# Reading a nanobody's interface with an anti-repressor protein

The starting design is a nanobody of 123 residues that sits against the helices of its target, an anti-repressor protein, using all three CDR loops and part of its framework.

Target: MQRQYHHPLEEGFEERIHTPVGVRSLVEESHLMKLLRELDKDGFNVDGPLAELVALVNYVTSSQMTMQDLQTHLDYCAEQLRKQTT

Starting design: ELQLVESGGGLVQAGGSLTVSCAASGFVRITLFTGWSRQAPGKERELVAAILNNGTTKYADTVKGRFTISRDNAKNTLYLQMNSLKPEDTAMYYCAALAFDSRGGYLGLYDYWGQGTQVTVSG

The two are predicted to dock like this:
Amino acid sequence: MQRQYHHPLEEGFEERIHTPVGVRSLVEESHLMKLLRELDKDGFNVDGPLAELVALVNYVTSSQMTMQDLQTHLDYCAEQLRKQTT
Amino acid sequence: ELQLVESGGGLVQAGGSLTVSCAASGFVRITLFTGWSRQAPGKERELVAAILNNGTTKYADTVKGRFTISRDNAKNTLYLQMNSLKPEDTAMYYCAALAFDSRGGYLGLYDYWGQGTQVTVSG
């Protein structure tokens, strides 16, 4: 196991984080979300930072996403739950 | 855990109006959006209205101008007012939410669904 809570900026990552991404990519696969998940697993209360992340995501969603994008996120989450149970 | 229970479905004539409700109880860490999906027989599920955590509303083109989503935070209840109903609106209507929660110690983004309420538009 490498160092916990250690999510350094990777080569080329700046180009990825400055492109449009769906809600799923921003909130499930971000370095921030990985860090929050580790802290939550270790018993720290991450609800404050999580609320701030949601606020930023809502801003992006309000200005840049369509109903189809929201439908895609619902479908993705339902599919991930099915895979966990099969 | 968040539980969603729909009510208010029924039979209505074309051109009529109906309000469906979704009562929320229980807990999630934080909600991204809530909304209404519908599924007609033989069709795929369709998100028709959504309200984001910041209050922004979004609608499918097929219902724009006829349906209104709203939320009563004091009652923890989501509403869909459906006006000028058409036979094509006939479907099972589901309340849905996308929210952060922890399941089995894993903080993730999860979907929540009610049991559905049937809306049937005749004529």

In CDR1, the binder's R29 forms salt bridges with target D40 and D47, while I30, L32 and F33 cover hydrophobic surface. CDR2 lies near target N58, T61 and S62, and CDR3 spreads from target M33 and R37 across to L74 and C77. Numbering is sequential along each chain and follows no antibody scheme.

Structures and binding changes alike are computed here, not measured in the lab. Each trial mutates the working design, the best so far, and is compared with it.

## 1. D111S

Does D111S make the nanobody a less effective binder? No, it is predicted to be more effective.

In CDR3, the aspartate rests against target C77 and A78. Serine touches target L74 and hydrogen-bonds to the backbone of L74 and A78, and the binder's S37 gains a hydrogen bond to target Q71. A small, neutral hydroxyl probably suits this helix better than a carboxylate. D111S is carried forward.

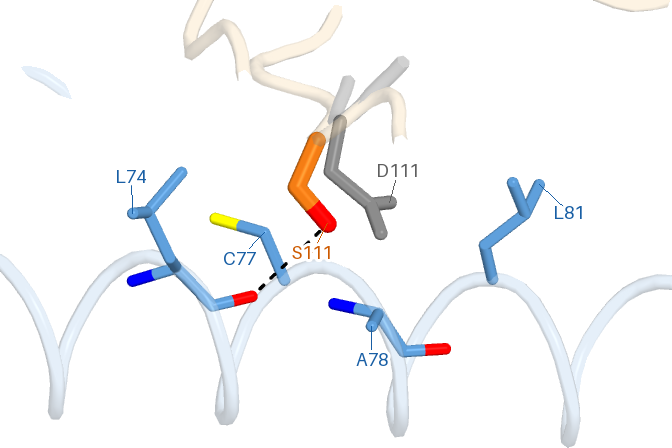
D111S beside target L74, C77, A78 and L81, with the old side chain gray, the new one orange and target residues blue. In every panel, a dashed line is a polar contact in that particular model; the discussion ignores those that don't recur across predictions.

## 2. L109Q

Is binding worse or better with L109Q? Far worse, by prediction.

This CDR3 leucine nestles against target V27, E28 and C77. The glutamine variant cannot be placed reliably, so its contacts are unknown, but a polar amide is plausibly a poor partner for valine and cysteine. Leucine stays.

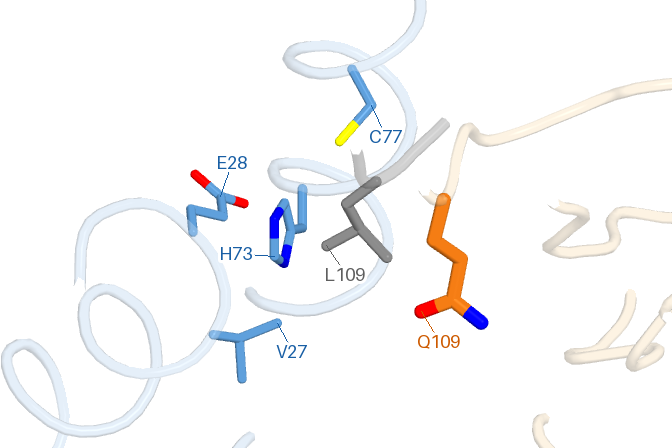
L109Q overlaid on the earlier design's pose, near target V27, E28, H73 and C77.

## 3. L52Y and Y106R

How is binding affected by L52Y with Y106R? Positively, as modelled.

In CDR2, tyrosine keeps leucine's contacts with target N58, T61 and S62 and adds a hydrogen bond to T61. In CDR3, arginine still leans on target R37, despite their like charges, and forms a salt bridge with target E28. Either mutation could account for the gain, and both join the working design.

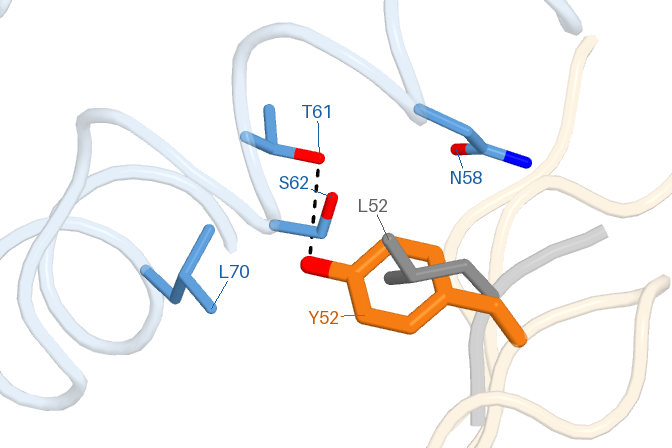
L52Y beside target N58, T61, S62 and L70.

## 4. Y52K

Does Y52K render the binder less effective? Yes, its predicted binding falls sharply.

The tyrosine lies along target N58, T61 and S62, hydrogen-bonding to T61. With lysine, no dependable pose emerges. A flexible, charged chain may be unable to cover this uncharged patch as tyrosine or leucine does. The mutation is dropped.

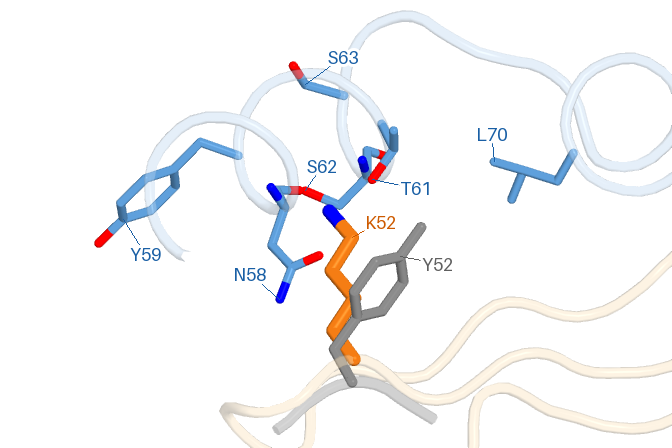
Y52K overlaid on the earlier design's pose, near target N58, T61, S62 and L70.

## 5. L109D and Y112N

Is binding worse or better with L109D and Y112N? It is expected to be much worse.

The binder's L109 now meets target V27, H73 and C77, and its Y112 meets target L81. The variant's position is uncertain. Both mutations put short polar groups where hydrophobic contact was, which probably costs packing, though the blame cannot be divided. Neither is kept.

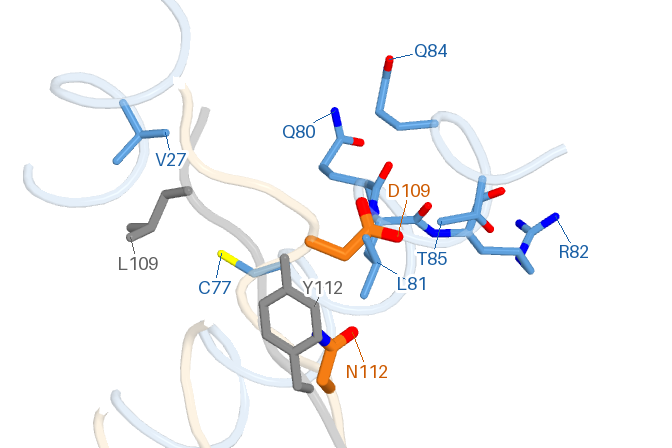
L109D and Y112N overlaid on the earlier design's pose, near target V27, C77, L81 and Q84.

## 6. A96F and L98M

How is binding affected by A96F with L98M? It isn't, really, in the prediction.

At the start of CDR3, phenylalanine touches target L74 as alanine does, and methionine reproduces leucine's contacts with target H73, L74 and C77. The new side chains find no new partners, and some packing slips elsewhere. The working design stays as it is.

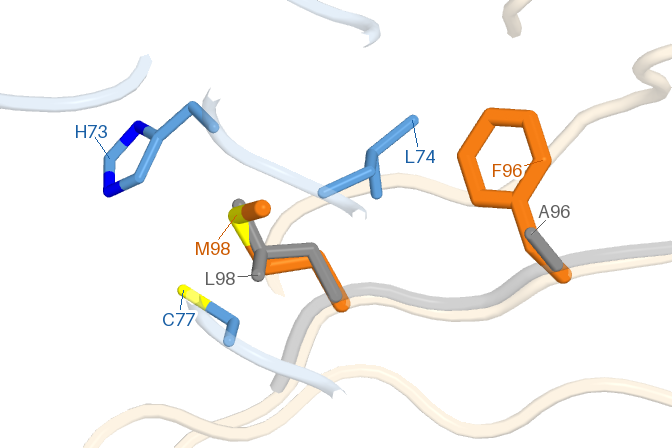
A96F and L98M beside target H73, L74 and C77.

## 7. L107W

Does L107W make binding less effective? Yes, far less, as computed.

This CDR3 leucine sits among target M33, L36, R37, D40 and L50. Tryptophan gives up M33, reaches target V46 and hydrogen-bonds to D40. Nearby, the binder's S102 loses its own bond to D40, and its R106 loses the salt bridge with target E28. The bulky ring seems to gain contacts at its neighbours' expense, and it is not kept.

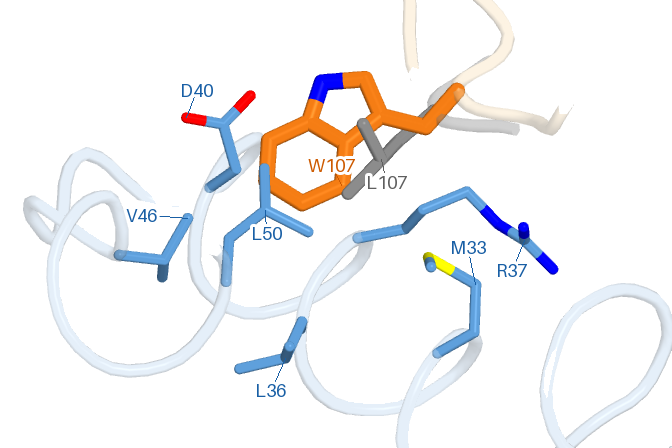
L107W among target M33, L36, R37, D40, V46 and L50.

## 8. F33G and L109I

Is binding worse or better with F33G and L109I? Predicted binding is far worse.

The binder's F33 covers target L70 and L74, while its L109 meets target V27, H73 and C77. The variant has no trustworthy pose. Glycine removes a whole ring and isoleucine moves a branch toward the backbone, so either could spoil the fit. Both are discarded.

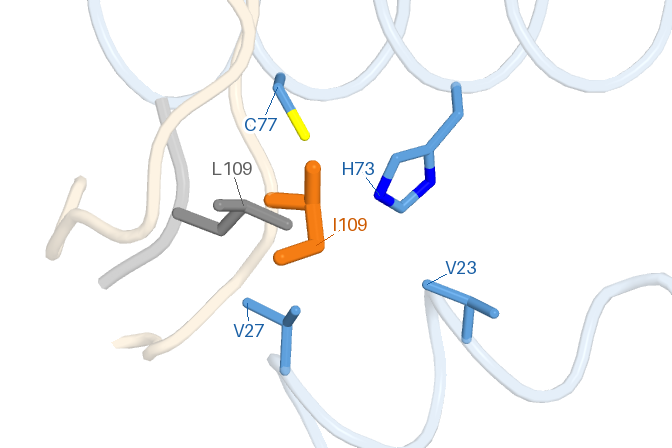
L109I overlaid on the earlier design's pose, near target V23, V27, H73 and C77.

## 9. R103S and S111D

How is binding affected by R103S with S111D? Very negatively, by prediction.

In CDR3, R103 lies against target L81 and Q84, whereas serine finds no lasting contact. Aspartate at 111 trades the hydrogen bonds to the backbone of target L74, C77 and A78 for a salt bridge with target R24. The pose shifts, and the binder's F33 leaves target L70 and L74. A new salt bridge can thus accompany a poorer interface. Neither mutation stays.

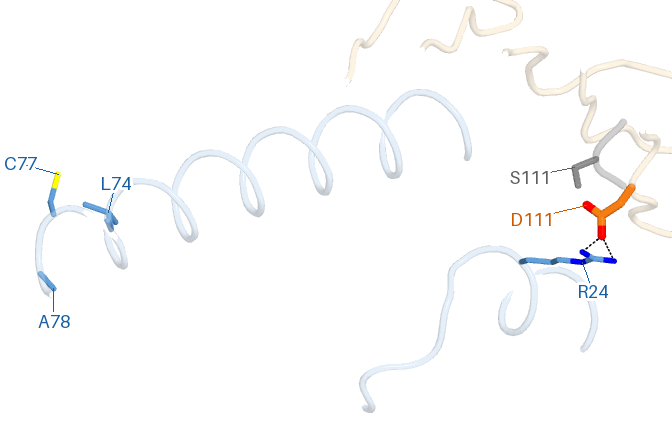
S111D with target R24, L74, C77 and A78.

## 10. R103Q

Does R103Q render the binder less effective? No, modelled binding improves.

Glutamine keeps arginine's contacts with target L81 and Q84 and adds T85, although the binder's S102 loses its hydrogen bond to target D40. A neutral side chain of moderate length may settle more easily against this end of the helix. R103Q joins the working design.

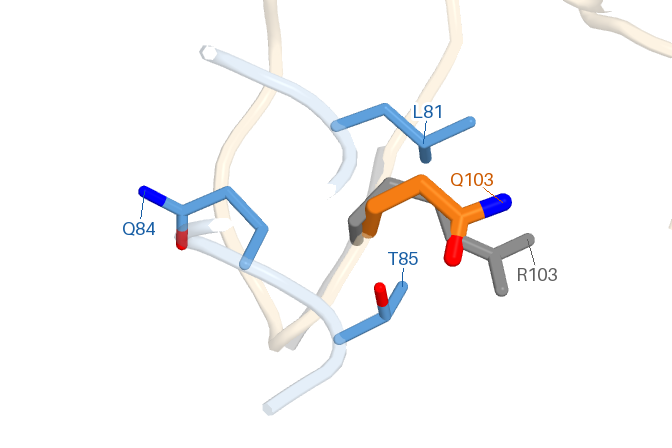
R103Q beside target L81, Q84 and T85.

## 11. L107W

With Q103 now in the binder, is binding worse or better with L107W? Much worse, as predicted.

Here tryptophan retains all of leucine's partners, target M33, L36, R37 and D40, and adds V46 and L50. Yet the binder's L32, K58 and F100 lose touch with target V57, L70 and L53, respectively. Extra bulk again appears to unsettle other parts of the interface, and leucine remains.

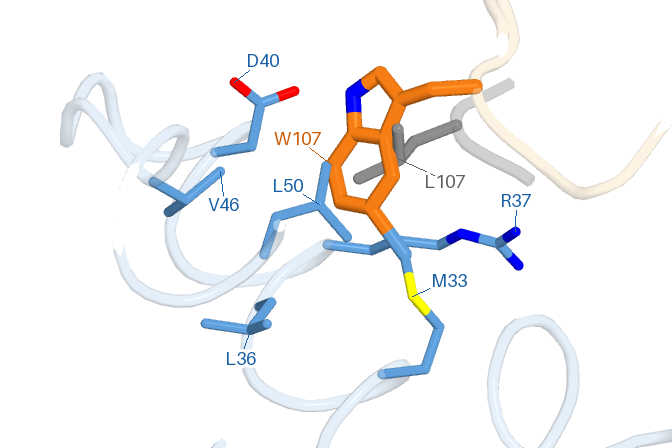
L107W with target M33, L36, R37, D40, V46 and L50.

## 12. Y110L

How is binding affected by Y110L? Negatively, with a large computed loss.

This CDR3 tyrosine spans target Q80, L81 and Q84, but leucine reaches only L81. The binder's R106 also loses its hold on target E28 and Q84. The broad ring may both cover the helix and brace the loop. Tyrosine stays.

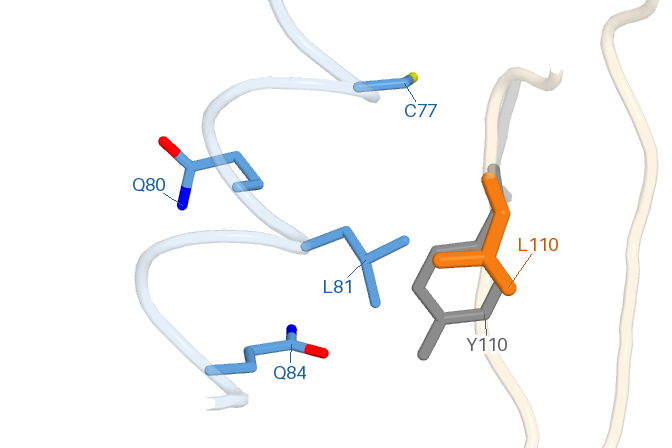
Y110L beside target C77, Q80, L81 and Q84.

## 13. Y52F and K58Y

Do Y52F and K58Y make the binder less effective? Yes, it is expected to be far less effective.

Phenylalanine lacks the hydroxyl of Y52, a residue that hydrogen-bonds to target T61. Also in CDR2, K58 bonds to the backbone of target S62 and M65, which a rigid ring may struggle to match. The variant cannot be positioned with confidence, so these remain possible causes. Neither mutation is adopted.

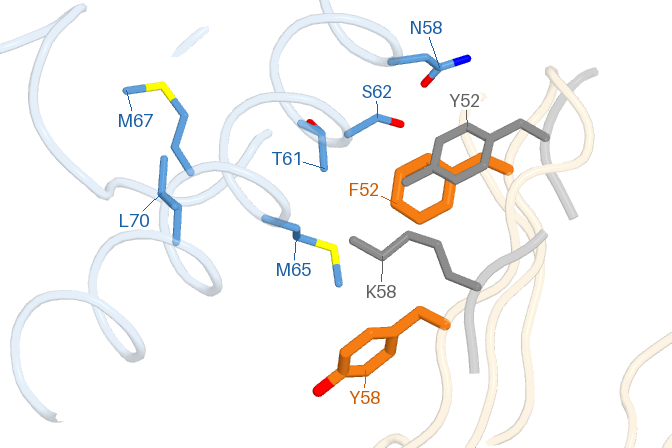
Y52F and K58Y with target N58, T61, S62, M65, M67 and L70.

## 14. S111Y

Is binding worse or better with S111Y? Far worse, as modelled.

Tyrosine touches target L74 and A78 but forfeits serine's hydrogen bonds to the helix backbone. The binder's framework residue R45 also loses a salt bridge with target D75. Taken with the aspartate results, this suggests a site suited to a small, neutral hydrogen-bond donor. Serine is retained.

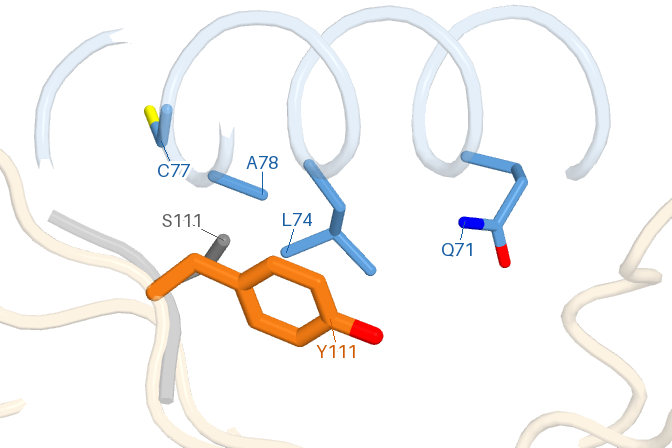
S111Y beside target Q71, L74, C77 and A78.

## 15. K58V

How is binding affected by K58V? Very negatively, the prediction says.

The binder's lysine lies along target S62, M67 and L70 and hydrogen-bonds to the backbone of S62 and M65. Valine keeps only the M67 contact. Since this mutation comes alone, it argues that lysine's reach, its amino group or both matter here. Lysine stays.

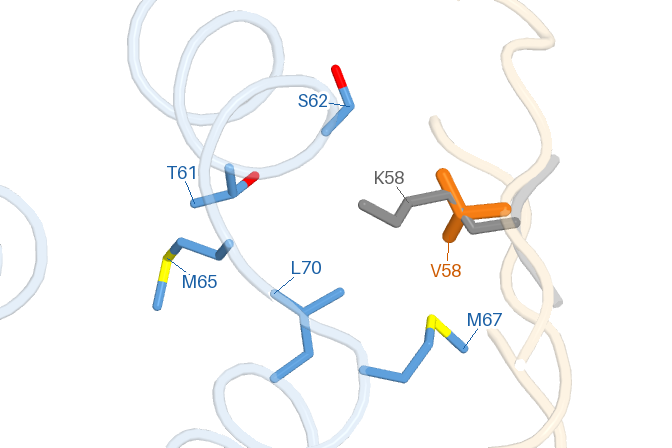
K58V beside target T61, S62, M65, M67 and L70.

## 16. K58I and L107Y

Do K58I and L107Y render the binder less effective? Yes, computed binding drops steeply.

No reliable pose is available to inspect. Isoleucine's side chain cannot replace lysine's hydrogen bonds to target S62 and M65, and tyrosine brings a ring to leucine's site by target M33 and L36. Each resembles an earlier costly mutation, so both may contribute. Both are set aside.

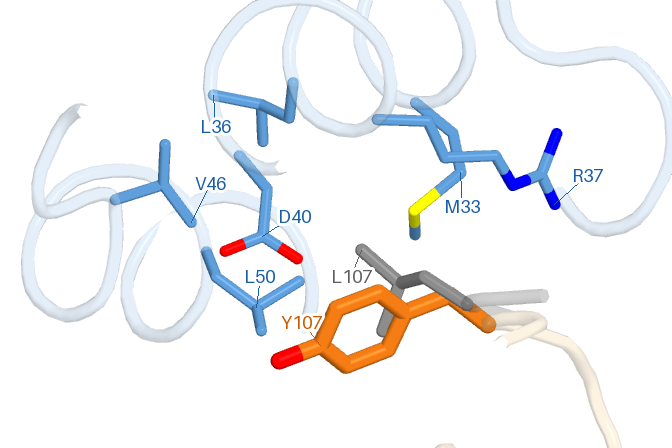
L107Y with target M33, L36, R37, D40, V46 and L50.

## 17. I30M and Y52Q

Is binding worse or better with I30M and Y52Q? It is predicted to be much worse.

Methionine keeps isoleucine's contacts with target L50, A51 and V54. Glutamine preserves the hydrogen bond to target T61 and adds others to S62 and the N58 backbone. However, the binder's L32 lets go of target N58, and its Y110 of target Q80. The contacts do not clearly explain so large a loss. The working design is unchanged.

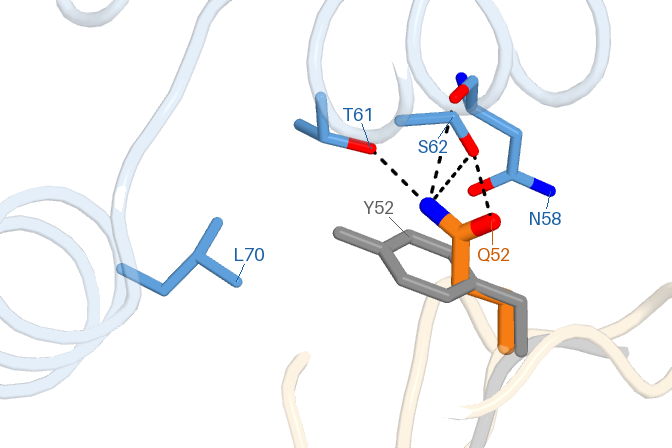
Y52Q beside target N58, T61, S62 and L70.

## 18. F100T

How is binding affected by F100T? Hardly at all, by prediction.

This CDR3 phenylalanine touches target V27, M33, L50, L53 and V54, while threonine meets only L50. The salt bridge from the binder's R106 to target E28 also disappears. The contacts do not explain this tolerance, and they caution against blaming that bridge alone for earlier losses. With no gain, phenylalanine stays.

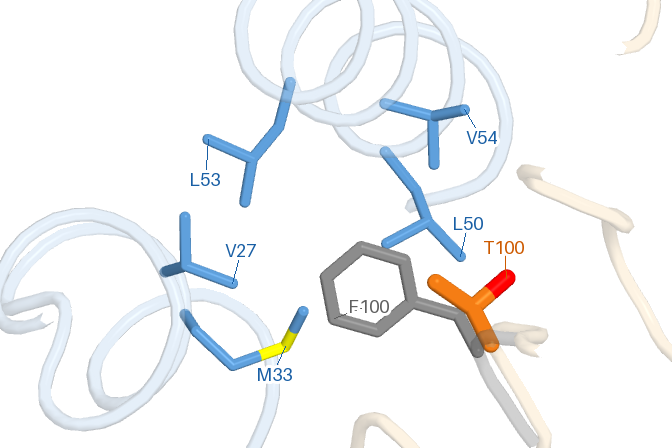
F100T among target V27, M33, L50, L53 and V54.

## 19. Y59F and Y112L

Do Y59F and Y112L make the binder less effective? Yes, far less, as modelled.

In CDR2, either ring at position 59 only grazes target M67. In CDR3, leucine loses tyrosine's contact with target L81, and the binder's salt bridges to target D75 and E28 also go. Y112L looks the likelier cause, but it is not tested alone. Neither mutation is kept.

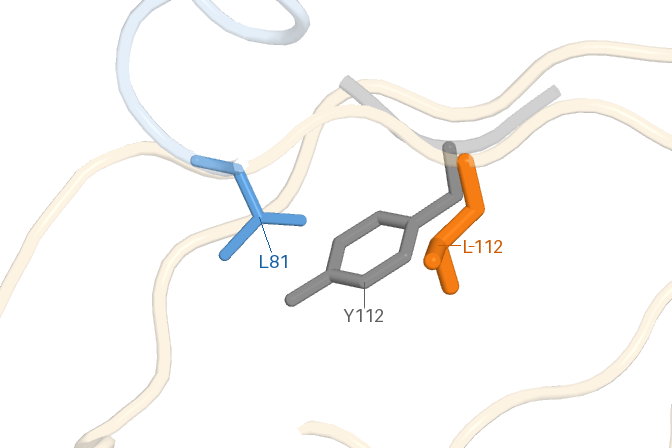
Y112L beside target L81.

## The final design

The best design is the one from trial 10, carrying L52Y, R103Q, Y106R and D111S. It is predicted to bind far better than the starting design, and its interface is modelled with confidence.

Final design: ELQLVESGGGLVQAGGSLTVSCAASGFVRITLFTGWSRQAPGKERELVAAIYNNGTTKYADTVKGRFTISRDNAKNTLYLQMNSLKPEDTAMYYCAALAFDSQGGRLGLYSYWGQGTQVTVSG

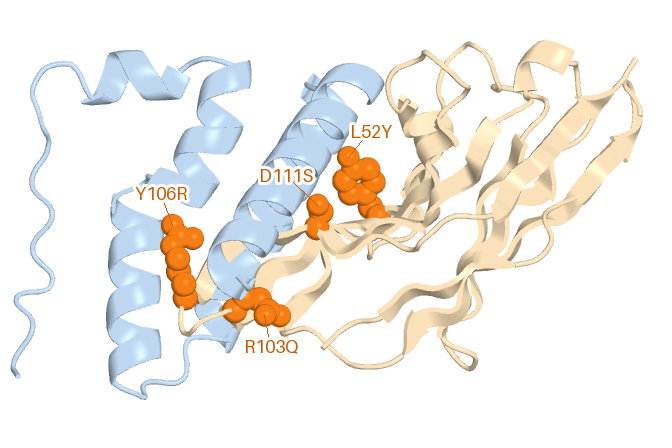
The whole final complex, with the target pale blue, the binder pale orange and the side chains that differ from the start as orange spheres.

## What does this target want from a binder?

Along the target helix from L74 to T85, the predictions favor a small hydrogen-bonding serine at binder position 111, a broad tyrosine at 110 and a neutral glutamine at 103. Tyrosine at 112 probably helps too, though it is only ever changed alongside another residue. They also favor leucines at 107, by target M33 and L36, and at 109, by target V27 and C77.

Around target T61 to M65, they favor a long lysine at binder position 58 that reaches the backbone, and a tyrosine at 52, whose gain is shared with arginine at 106. In CDR1, the final design keeps R29 against the target's acidic residues and I30, L32 and F33 against hydrophobic ones, although no trial isolates their contributions. Binder positions 96, 98 and 100 tolerate the replacements tried.

The predictions argue against tryptophan at 107, polar residues at 109, aspartate or a large ring at 111, lysine at 52, leucine at 110 and a short hydrophobic side chain at 58. Overall, they favor side chains that fit their own site while leaving the rest of the interface seated.